A tyrosine sits on a strand of our target, a DUF1805 domain-containing protein, offering both a ring to lean on and a hydroxyl for hydrogen bonding. It shares the site with leucines, isoleucines, methionines and a few charged residues.

Target sequence: MREQERRFIEEVLGRVLMINIGNLPMFIYKSTKRPGYIVSYYLDISASDKVGDVAAVCGAVRSKEEFLRAKLIAVTSWAEKIGLKSGMQVKRAIKILEEYK

Starting design, a helical minibinder of 89 residues: SEETIEFIIDIGLNVYDQLREQEGVTPDDIGFVLAIVFKMSFRDLNREAIDQASDALARALENGAEDHEELREILREVLRILLESAERN

Predicted structure:
Amino acid sequence: MREQERRFIEEVLGRVLMINIGNLPMFIYKSTKRPGYIVSYYLDISASDKVGDVAAVCGAVRSKEEFLRAKLIAVTSWAEKIGLKSGMQVKRAIKILEEYK
Amino acid sequence: SEETIEFIIDIGLNVYDQLREQEGVTPDDIGFVLAIVFKMSFRDLNREAIDQASDALARALENGAEDHEELREILREVLRILLESAERN
Repeated sequence: MREQERRFIEEVLGRVLMINIGNLPMFIYKSTKRPGYIVSYYLDISASDKVGDVAAVCGAVRSKEEFLRAKLIAVTSWAEKIGLKSGMQVKRAIKILEEYK
Repeated sequence: SEETIEFIIDIGLNVYDQLREQEGVTPDDIGFVLAIVFKMSFRDLNREAIDQASDALARALENGAEDHEELREILREVLRILLESAERN
């Protein structure tokens, strides 16, 4: 169980993308098993909701590890349908997106 | 405006440069992230047009587009498609 969790976390960290827009890093995780993504930068989630994205946003963080510990501040209605919700840790949301138990 | 388009293309090229330096980043990842940047930049984009844009970018990168001049033209064409789809709304 703990070894399995450690491997999952290592794989996820390796797939988190980072770009700098202005002064803040933006972290992005794109799911592999089903459509979905999570970003750490300010994003008007309504645009993503309008186009039908399974998407969620957390607040500003400064590392990939901090990103996984952060909590979602908003989710699209499409993300809600698969179980994502505000207040959920990014790590937990990624497990749902990837169907990890 | 043309000036706004060139500004967004410059952002896109900068994002491309950052992503291509990261280990394990694929053309599909880059196309995906660029599509997010465009969604942040423009209102009322059409979903199908966004998907087409992401795929076109990924395919161009897969086929070896690396030069900023070449990428700029591809981004310009992609943005044209996106903005035309937005006008139909």

A script picks swaps in the binder, and each variant is compared with the reference, the best design so far. All structures and binding changes here are computed, with nothing measured at the bench.

## Variant 1: Leu19 and Gln22

In p.Leu19Met/p.Gln22Phe, the original leucine touches target Ile19, and the glutamine hydrogen-bonds to the backbone of target Met18. This binder is predicted to stick less well than the reference. Methionine keeps the Ile19 contact, while phenylalanine rests on target Leu17. Its ring cannot replace the hydrogen bond, which may explain the loss.

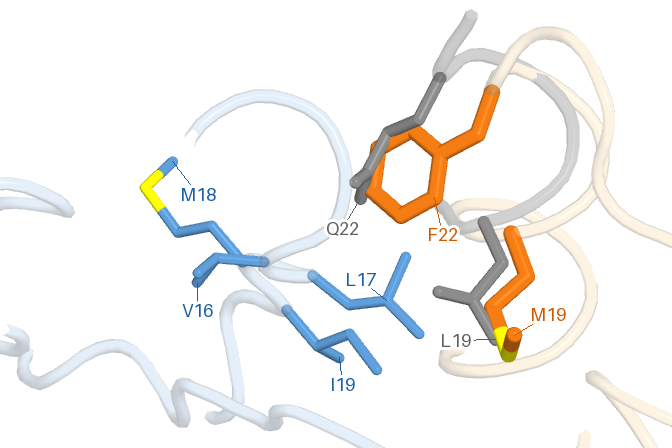
The p.Leu19Met/p.Gln22Phe swaps, with old side chains in gray, new ones in orange, and target Val16, Leu17, Met18 and Ile19 in blue. Each close-up shows one of several predicted models, with close polar atoms joined by dashes; the text follows the consensus of the predictions, so the two can differ.

## Variant 2: Val25 and Asp44

The pair p.Val25Ile/p.Asp44Pro changes a valine that grazes target Leu17 and an aspartate salt-bridged to target Lys50. With these swaps, the predicted interaction is severely undermined. No reliable bound arrangement emerges. Proline removes the charge and may distort its loop, though its effect is not isolated.

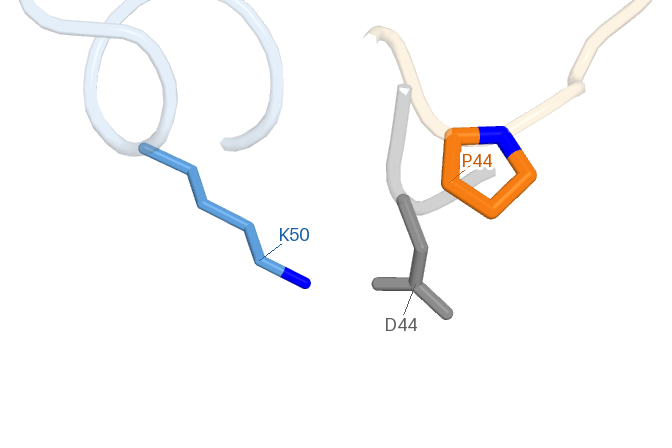
The p.Asp44Pro swap with target Lys50.

## Variant 3: Lys39 and Arg47

Before p.Lys39Arg/p.Arg47Pro, the lysine hydrogen-bonds to target Tyr37 and pairs with Asp53, while the arginine bonds to the target backbone at Val51 and Gly52. With both swaps built in, the target is expected to find the binder an essentially unchanged partner. Binder Arg39 keeps lysine's contacts and adds a hydrogen bond to target Ser48; proline simply rests on Val51. A gain and a loss may cancel, and the reference stays.

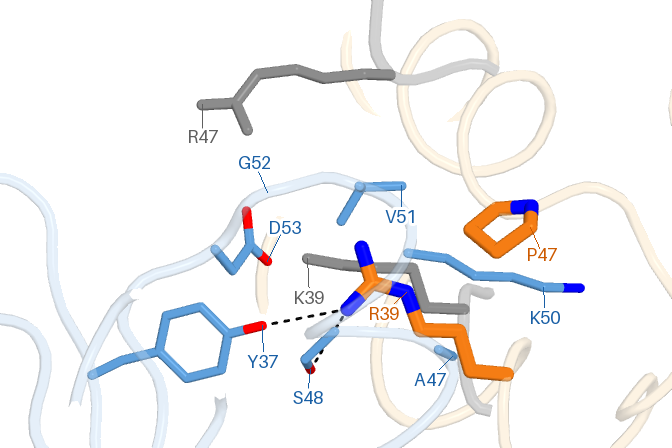
The p.Lys39Arg/p.Arg47Pro swaps with target Tyr37, Ser48, Val51, Gly52 and Asp53.

## Variant 4: Ile36 and Leu45

In p.Ile36Met/p.Leu45Glu, the outgoing isoleucine lies against target Tyr37, and the leucine brushes target Val51. The modelled binder holds on less well than the reference. Methionine reaches target Ile28 and Val39 instead, and glutamate finds no lasting partner. Binder Lys39 loses its bonds to target Tyr37 and Asp53, and binder Arg47 its bond to Gly52, suggesting that disturbed polar contacts are the cost.

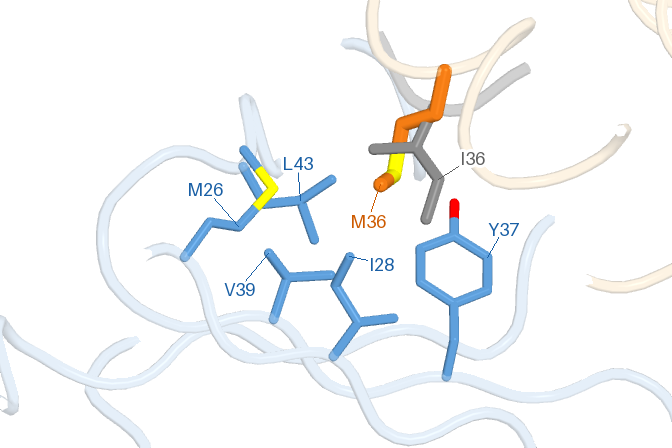
The p.Ile36Met swap with target Ile28, Tyr37 and Val39.

## Variant 5: Asp29 and Ile36

With p.Asp29Tyr/p.Ile36Lys, the binder exchanges an aspartate skimming target Leu17 and the isoleucine on target Tyr37. The swaps greatly weaken the computed interaction, and the binder's placement becomes uncertain. Burying lysine's charge among largely nonpolar residues is a plausible cause.

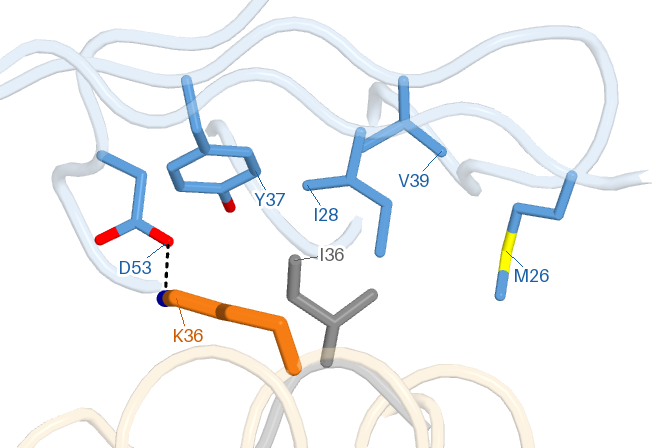
The p.Ile36Lys swap with target Met26, Ile28, Tyr37, Val39 and Asp53.

## Variant 6: Leu19 and Phe32

Next, p.Leu19Glu/p.Phe32Met replaces the leucine on target Ile19 and a ring lying against target Lys30 and Tyr37. The target is predicted to find this a far looser partner. There is no dependable complex to inspect, but adding charge at a greasy contact and removing an aromatic face could both hurt.

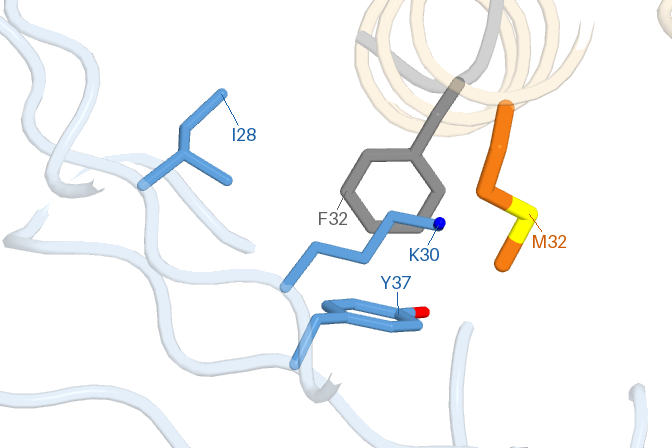
The p.Phe32Met swap with target Ile28, Lys30 and Tyr37.

## Variant 7: Leu19 and Val25

In p.Leu19Pro/p.Val25Trp, the old residues touch target Ile19 and, faintly, Leu17. The binder bearing these swaps is expected to stick far worse than the reference, and it cannot be placed with confidence. Proline probably disrupts the first helix, while tryptophan may crowd the loop.

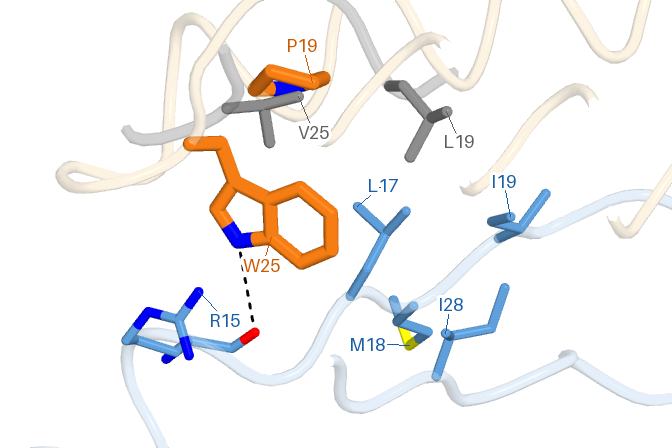
The p.Leu19Pro/p.Val25Trp swaps with target Arg15, Leu17, Ile19 and Ile28.

## Variant 8: Ile8 and Lys39

The pair p.Ile8Leu/p.Lys39Arg changes an isoleucine with no lasting target contact and the lysine bonded to target Tyr37 and Asp53. With these swaps, the predicted interaction is reinforced, and this variant becomes the reference.

Binder Leu8 stays off the interface. Arginine keeps both bonds and again reaches target Ser48, probably because its broad, charged tip can donate hydrogen bonds in several directions. Binder Asp29 also settles against target Leu17. Arginine is the more visible explanation, but neither swap is tested alone.

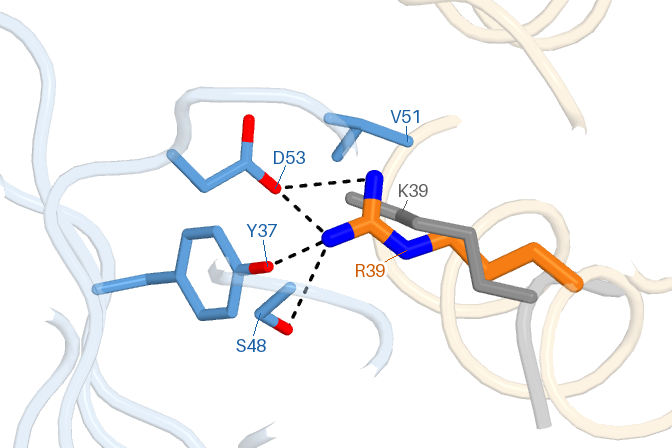
The p.Lys39Arg swap with target Tyr37, Ser48, Val51 and Asp53.

## Variant 9: Leu19 and Ile50

Before p.Leu19Val/p.Ile50Lys, these residues meet target Ile19 and Val51, respectively. The target is expected to find the resulting binder a looser partner. Both contacts survive, and lysine gains a salt bridge to target Asp53. However, binder Arg47 loses the bridge it makes there in the reference, so the charges may compete. Binder Asp29 and Phe32 also slip off target Leu17 and Ile28.

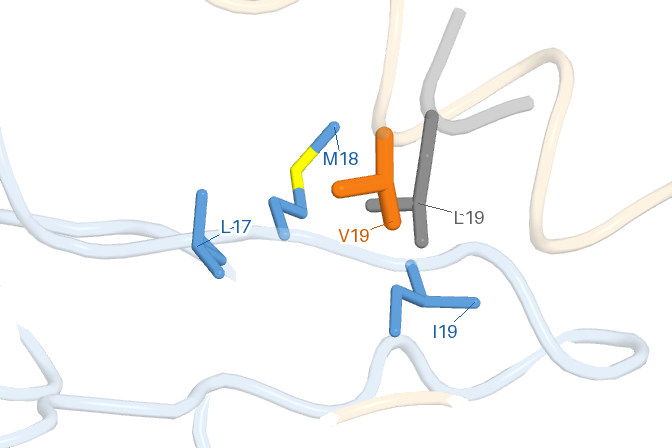
The p.Leu19Val swap with target Leu17, Met18 and Ile19.

## Variant 10: Ile36 and Arg47

With p.Ile36Tyr/p.Arg47Asn, the binder exchanges the isoleucine on target Tyr37 and the arginine bonded to target Gly52 and Asp53. It is predicted to hold on far less well than the reference. The new tyrosine touches target Tyr37, Val39 and Leu43, but asparagine only rests on target Val51, which binder Ile50 no longer reaches. The lost bonds and an oversized ring may outweigh the added contacts.

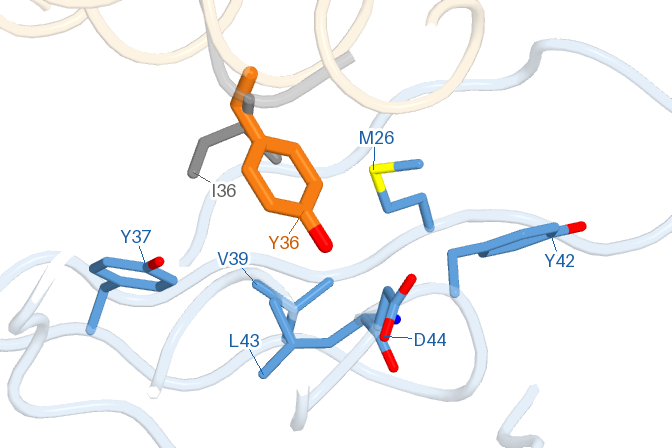
The p.Ile36Tyr swap with target Tyr37, Val39, Tyr42 and Leu43.

## Variant 11: Asp29 and Phe32

In p.Asp29Met/p.Phe32Val, the original aspartate meets target Leu17, and the ring spans target Ile28, Lys30 and Tyr37. These swaps sharply undermine the modelled interaction. Methionine retains Leu17, but valine reaches only Lys30, pointing to the missing ring as the likelier cause.

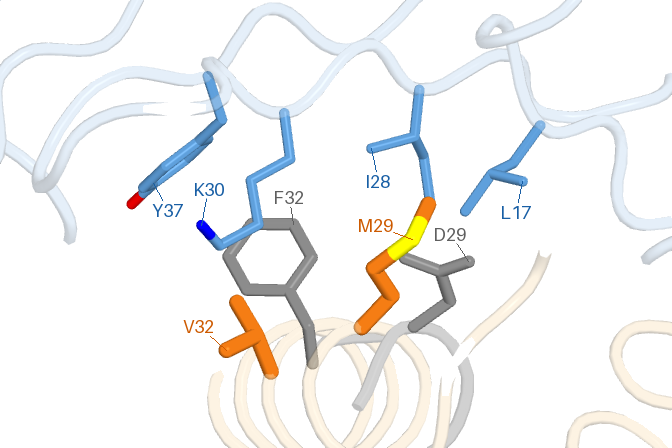
The p.Asp29Met/p.Phe32Val swaps with target Leu17, Ile28, Lys30 and Tyr37.

## Variant 12: Leu19 and Asp29

Next, p.Leu19Lys/p.Asp29Glu alters the residues lying against target Ile19 and Leu17. The target is predicted to find this a much looser partner, with no trustworthy bound position. Charges of both signs at binder position 19 have now accompanied large losses, suggesting that this spot needs a nonpolar side chain.

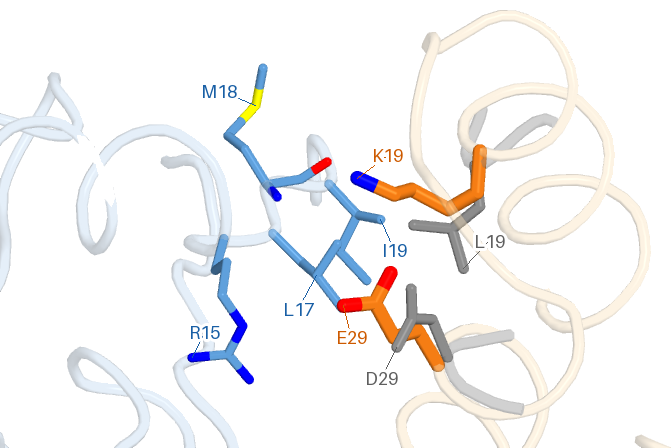
The p.Leu19Lys/p.Asp29Glu variant laid onto the reference's pose, with target Arg15, Leu17, Met18 and Ile19.

## Variant 13: Phe32 and Val33

The pair p.Phe32Ala/p.Val33Ile replaces the ring across target Ile28, Lys30 and Tyr37, plus a valine that also touches Ile28. This binder is expected to stick far worse than the reference. Alanine keeps only Lys30, isoleucine moves to target Leu17, and binder Gln18 lets go of target Ile19 and Asn20. Reshaping the second helix's surface may thus unsettle the first helix too.

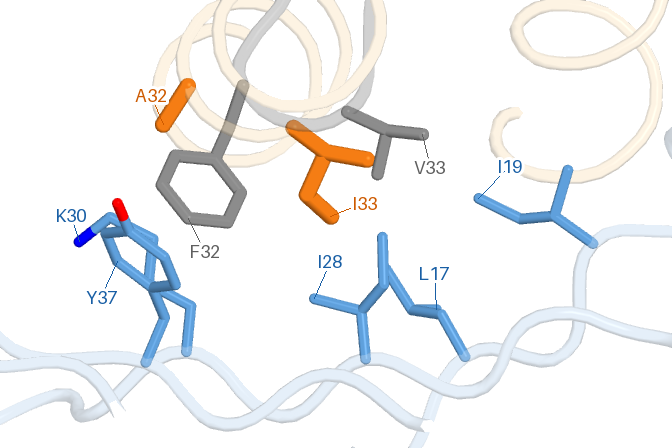
The p.Phe32Ala/p.Val33Ile swaps with target Leu17, Ile19, Ile28, Lys30 and Tyr37.

## Variant 14: Leu19 and Phe32

In p.Leu19Met/p.Phe32Leu, the outgoing leucine touches target Ile19, and the ring covers target Ile28, Lys30 and Tyr37. The swaps weaken the computed interaction. Methionine keeps Ile19, while the new leucine holds Lys30 and Tyr37. Binder Asp29 trades target Leu17 for a salt bridge to Lys30, and binder Arg47 loses its bridge to target Asp53. Still reaching Tyr37 may be why this variant suffers less than those with valine or alanine at position 32.

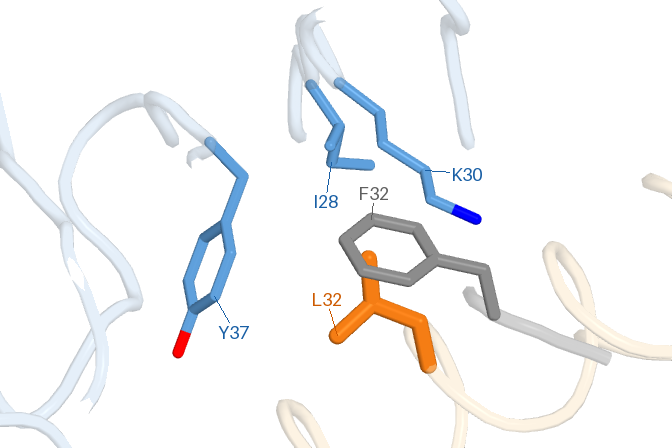
The p.Phe32Leu swap with target Ile28, Lys30 and Tyr37.

## Variant 15: Met40 and Leu45

Before p.Met40Arg/p.Leu45Lys, the methionine lightly touches target Met26 and Tyr42, and the leucine grazes target Val51. With these swaps, the target is expected to find the binder a far looser partner. Arginine only skims target Tyr42 and Leu43, and lysine makes no stable contact. Binder Asp29, Phe32 and Ile50 also lose contacts, so adding charge at these nonpolar margins may disturb the wider fit.

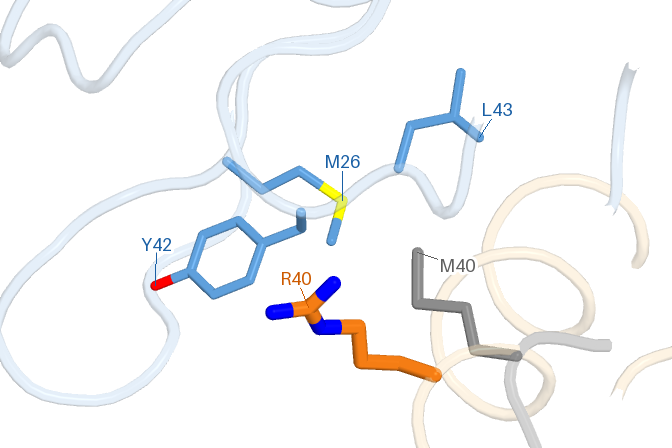
The p.Met40Arg swap with target Met26, Tyr42 and Leu43.

## Variant 16: Ile36 and Leu83

With p.Ile36Leu/p.Leu83Thr, the binder exchanges the isoleucine on target Tyr37 and a fourth-helix leucine outside the interface. It is predicted to stick better than the reference and takes its place.

Binder Leu36 touches both Tyr37 and Ile28 of the target, although binder Phe32 gives up Ile28. Leucine branches farther from the backbone than isoleucine, which may suit both the helix and this surface. Threonine stays off the interface, but an indirect contribution remains possible.

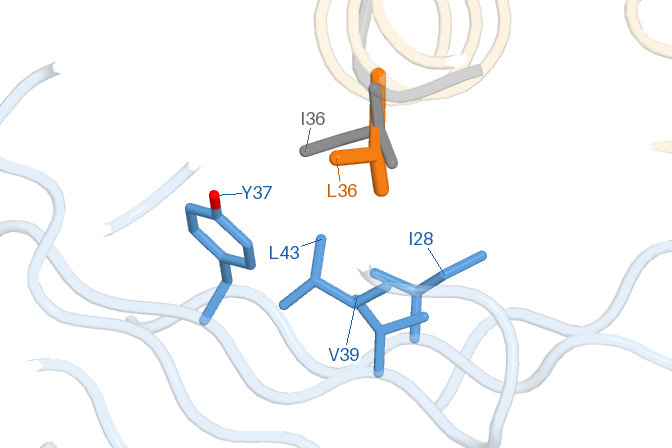
The p.Ile36Leu swap with target Ile28, Tyr37, Val39 and Leu43.

## Variant 17: Phe42 and Ser54

Neither residue replaced in p.Phe42Gly/p.Ser54Asp touches the target consistently. With these swaps, the predicted interaction is severely undermined. Glycine grazes target Asp44, the new aspartate finds no partner, and the binder shifts. Its Gln18 leaves target Ile19 and Asn20 for Leu17 and the Met18 backbone. Direct contacts at the swapped positions explain little; the binder's own fold may be affected.

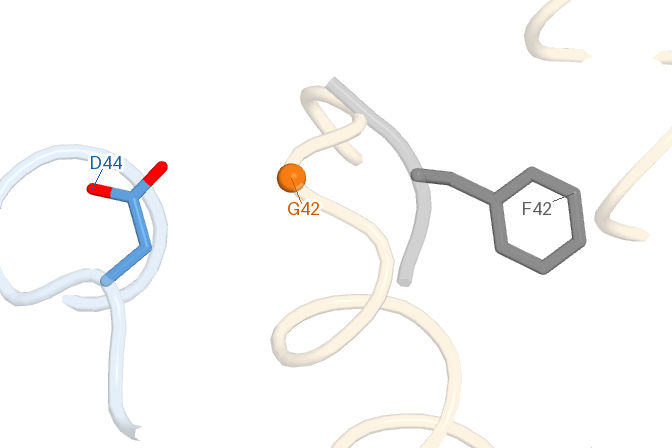
The p.Phe42Gly swap with target Asp44, showing the old binder laid onto the new pose.

## Variant 18: Asn14 and Arg47

In p.Asn14Ser/p.Arg47Val, the original asparagine brushes target Asn20, while the arginine bonds to the target's Val51 and Gly52 backbone and pairs with Asp53. The target is predicted to find this a looser partner. Serine loses touch, and valine only leans on Val51. Binder Arg39 picks up a hydrogen bond to target Ser48 that the current reference lacks, but this apparently cannot offset the missing polar contacts.

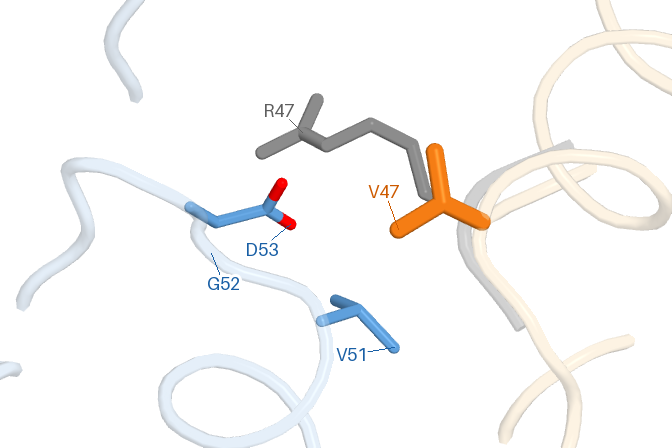
The p.Arg47Val swap with target Val51, Gly52 and Asp53.

## What this target wants

The best design is variant 16, carrying p.Ile8Leu/p.Ile36Leu/p.Lys39Arg/p.Leu83Thr. It is predicted to bind far better than the starting design, with a confidently modelled interface.

Final sequence: SEETIEFLIDIGLNVYDQLREQEGVTPDDIGFVLALVFRMSFRDLNREAIDQASDALARALENGAEDHEELREILREVLRILTESAERN

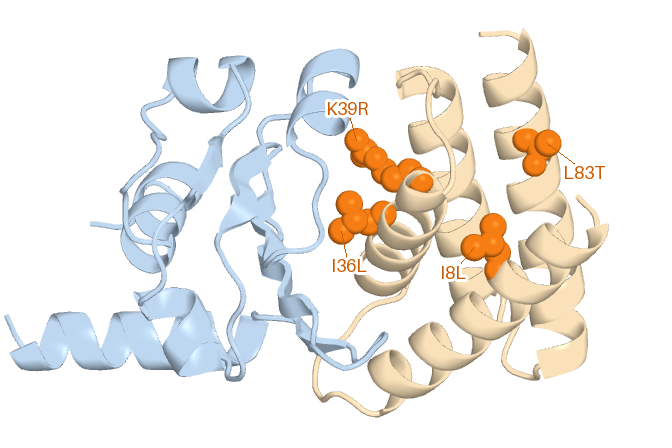
The final complex, with the target in pale blue, the binder in pale orange, and side chains that differ from the start as orange spheres.

The predictions favor a nonpolar face on the binder's second helix. Phe32 covers target Lys30 and Tyr37, Val33 meets target Ile28, Leu36 spans target Ile28 and Tyr37, and Met40 lies against target Met26 and Tyr42. On the first helix, binder Val15 and Leu19 enclose target Ile19, while the amides of binder Gln18 and nearby Gln22 hydrogen-bond to the target backbone.

Near target Asp53, the predictions favor long, positive hydrogen-bond donors. Binder Arg39 and Arg47 both form salt bridges with it, and Arg47 also holds the backbone of target Val51 and Gly52, with binder Ile50 resting on Val51. The hydrogen bonds from Arg39 to target Tyr37 and Ser48 are absent from the final model, so the salt bridge looks like its steadier role.

Because the swaps come in pairs, lessons about single positions remain inferences. Still, the predictions argue against charge at binder positions 19, 36 and 40, proline at 19 or 44, and anything smaller than phenylalanine at 32. Losing Arg47 is tolerated only in the variant that simultaneously introduces Arg39. Overall, they favor modest changes of shape that keep the nonpolar face intact and its polar partners within reach.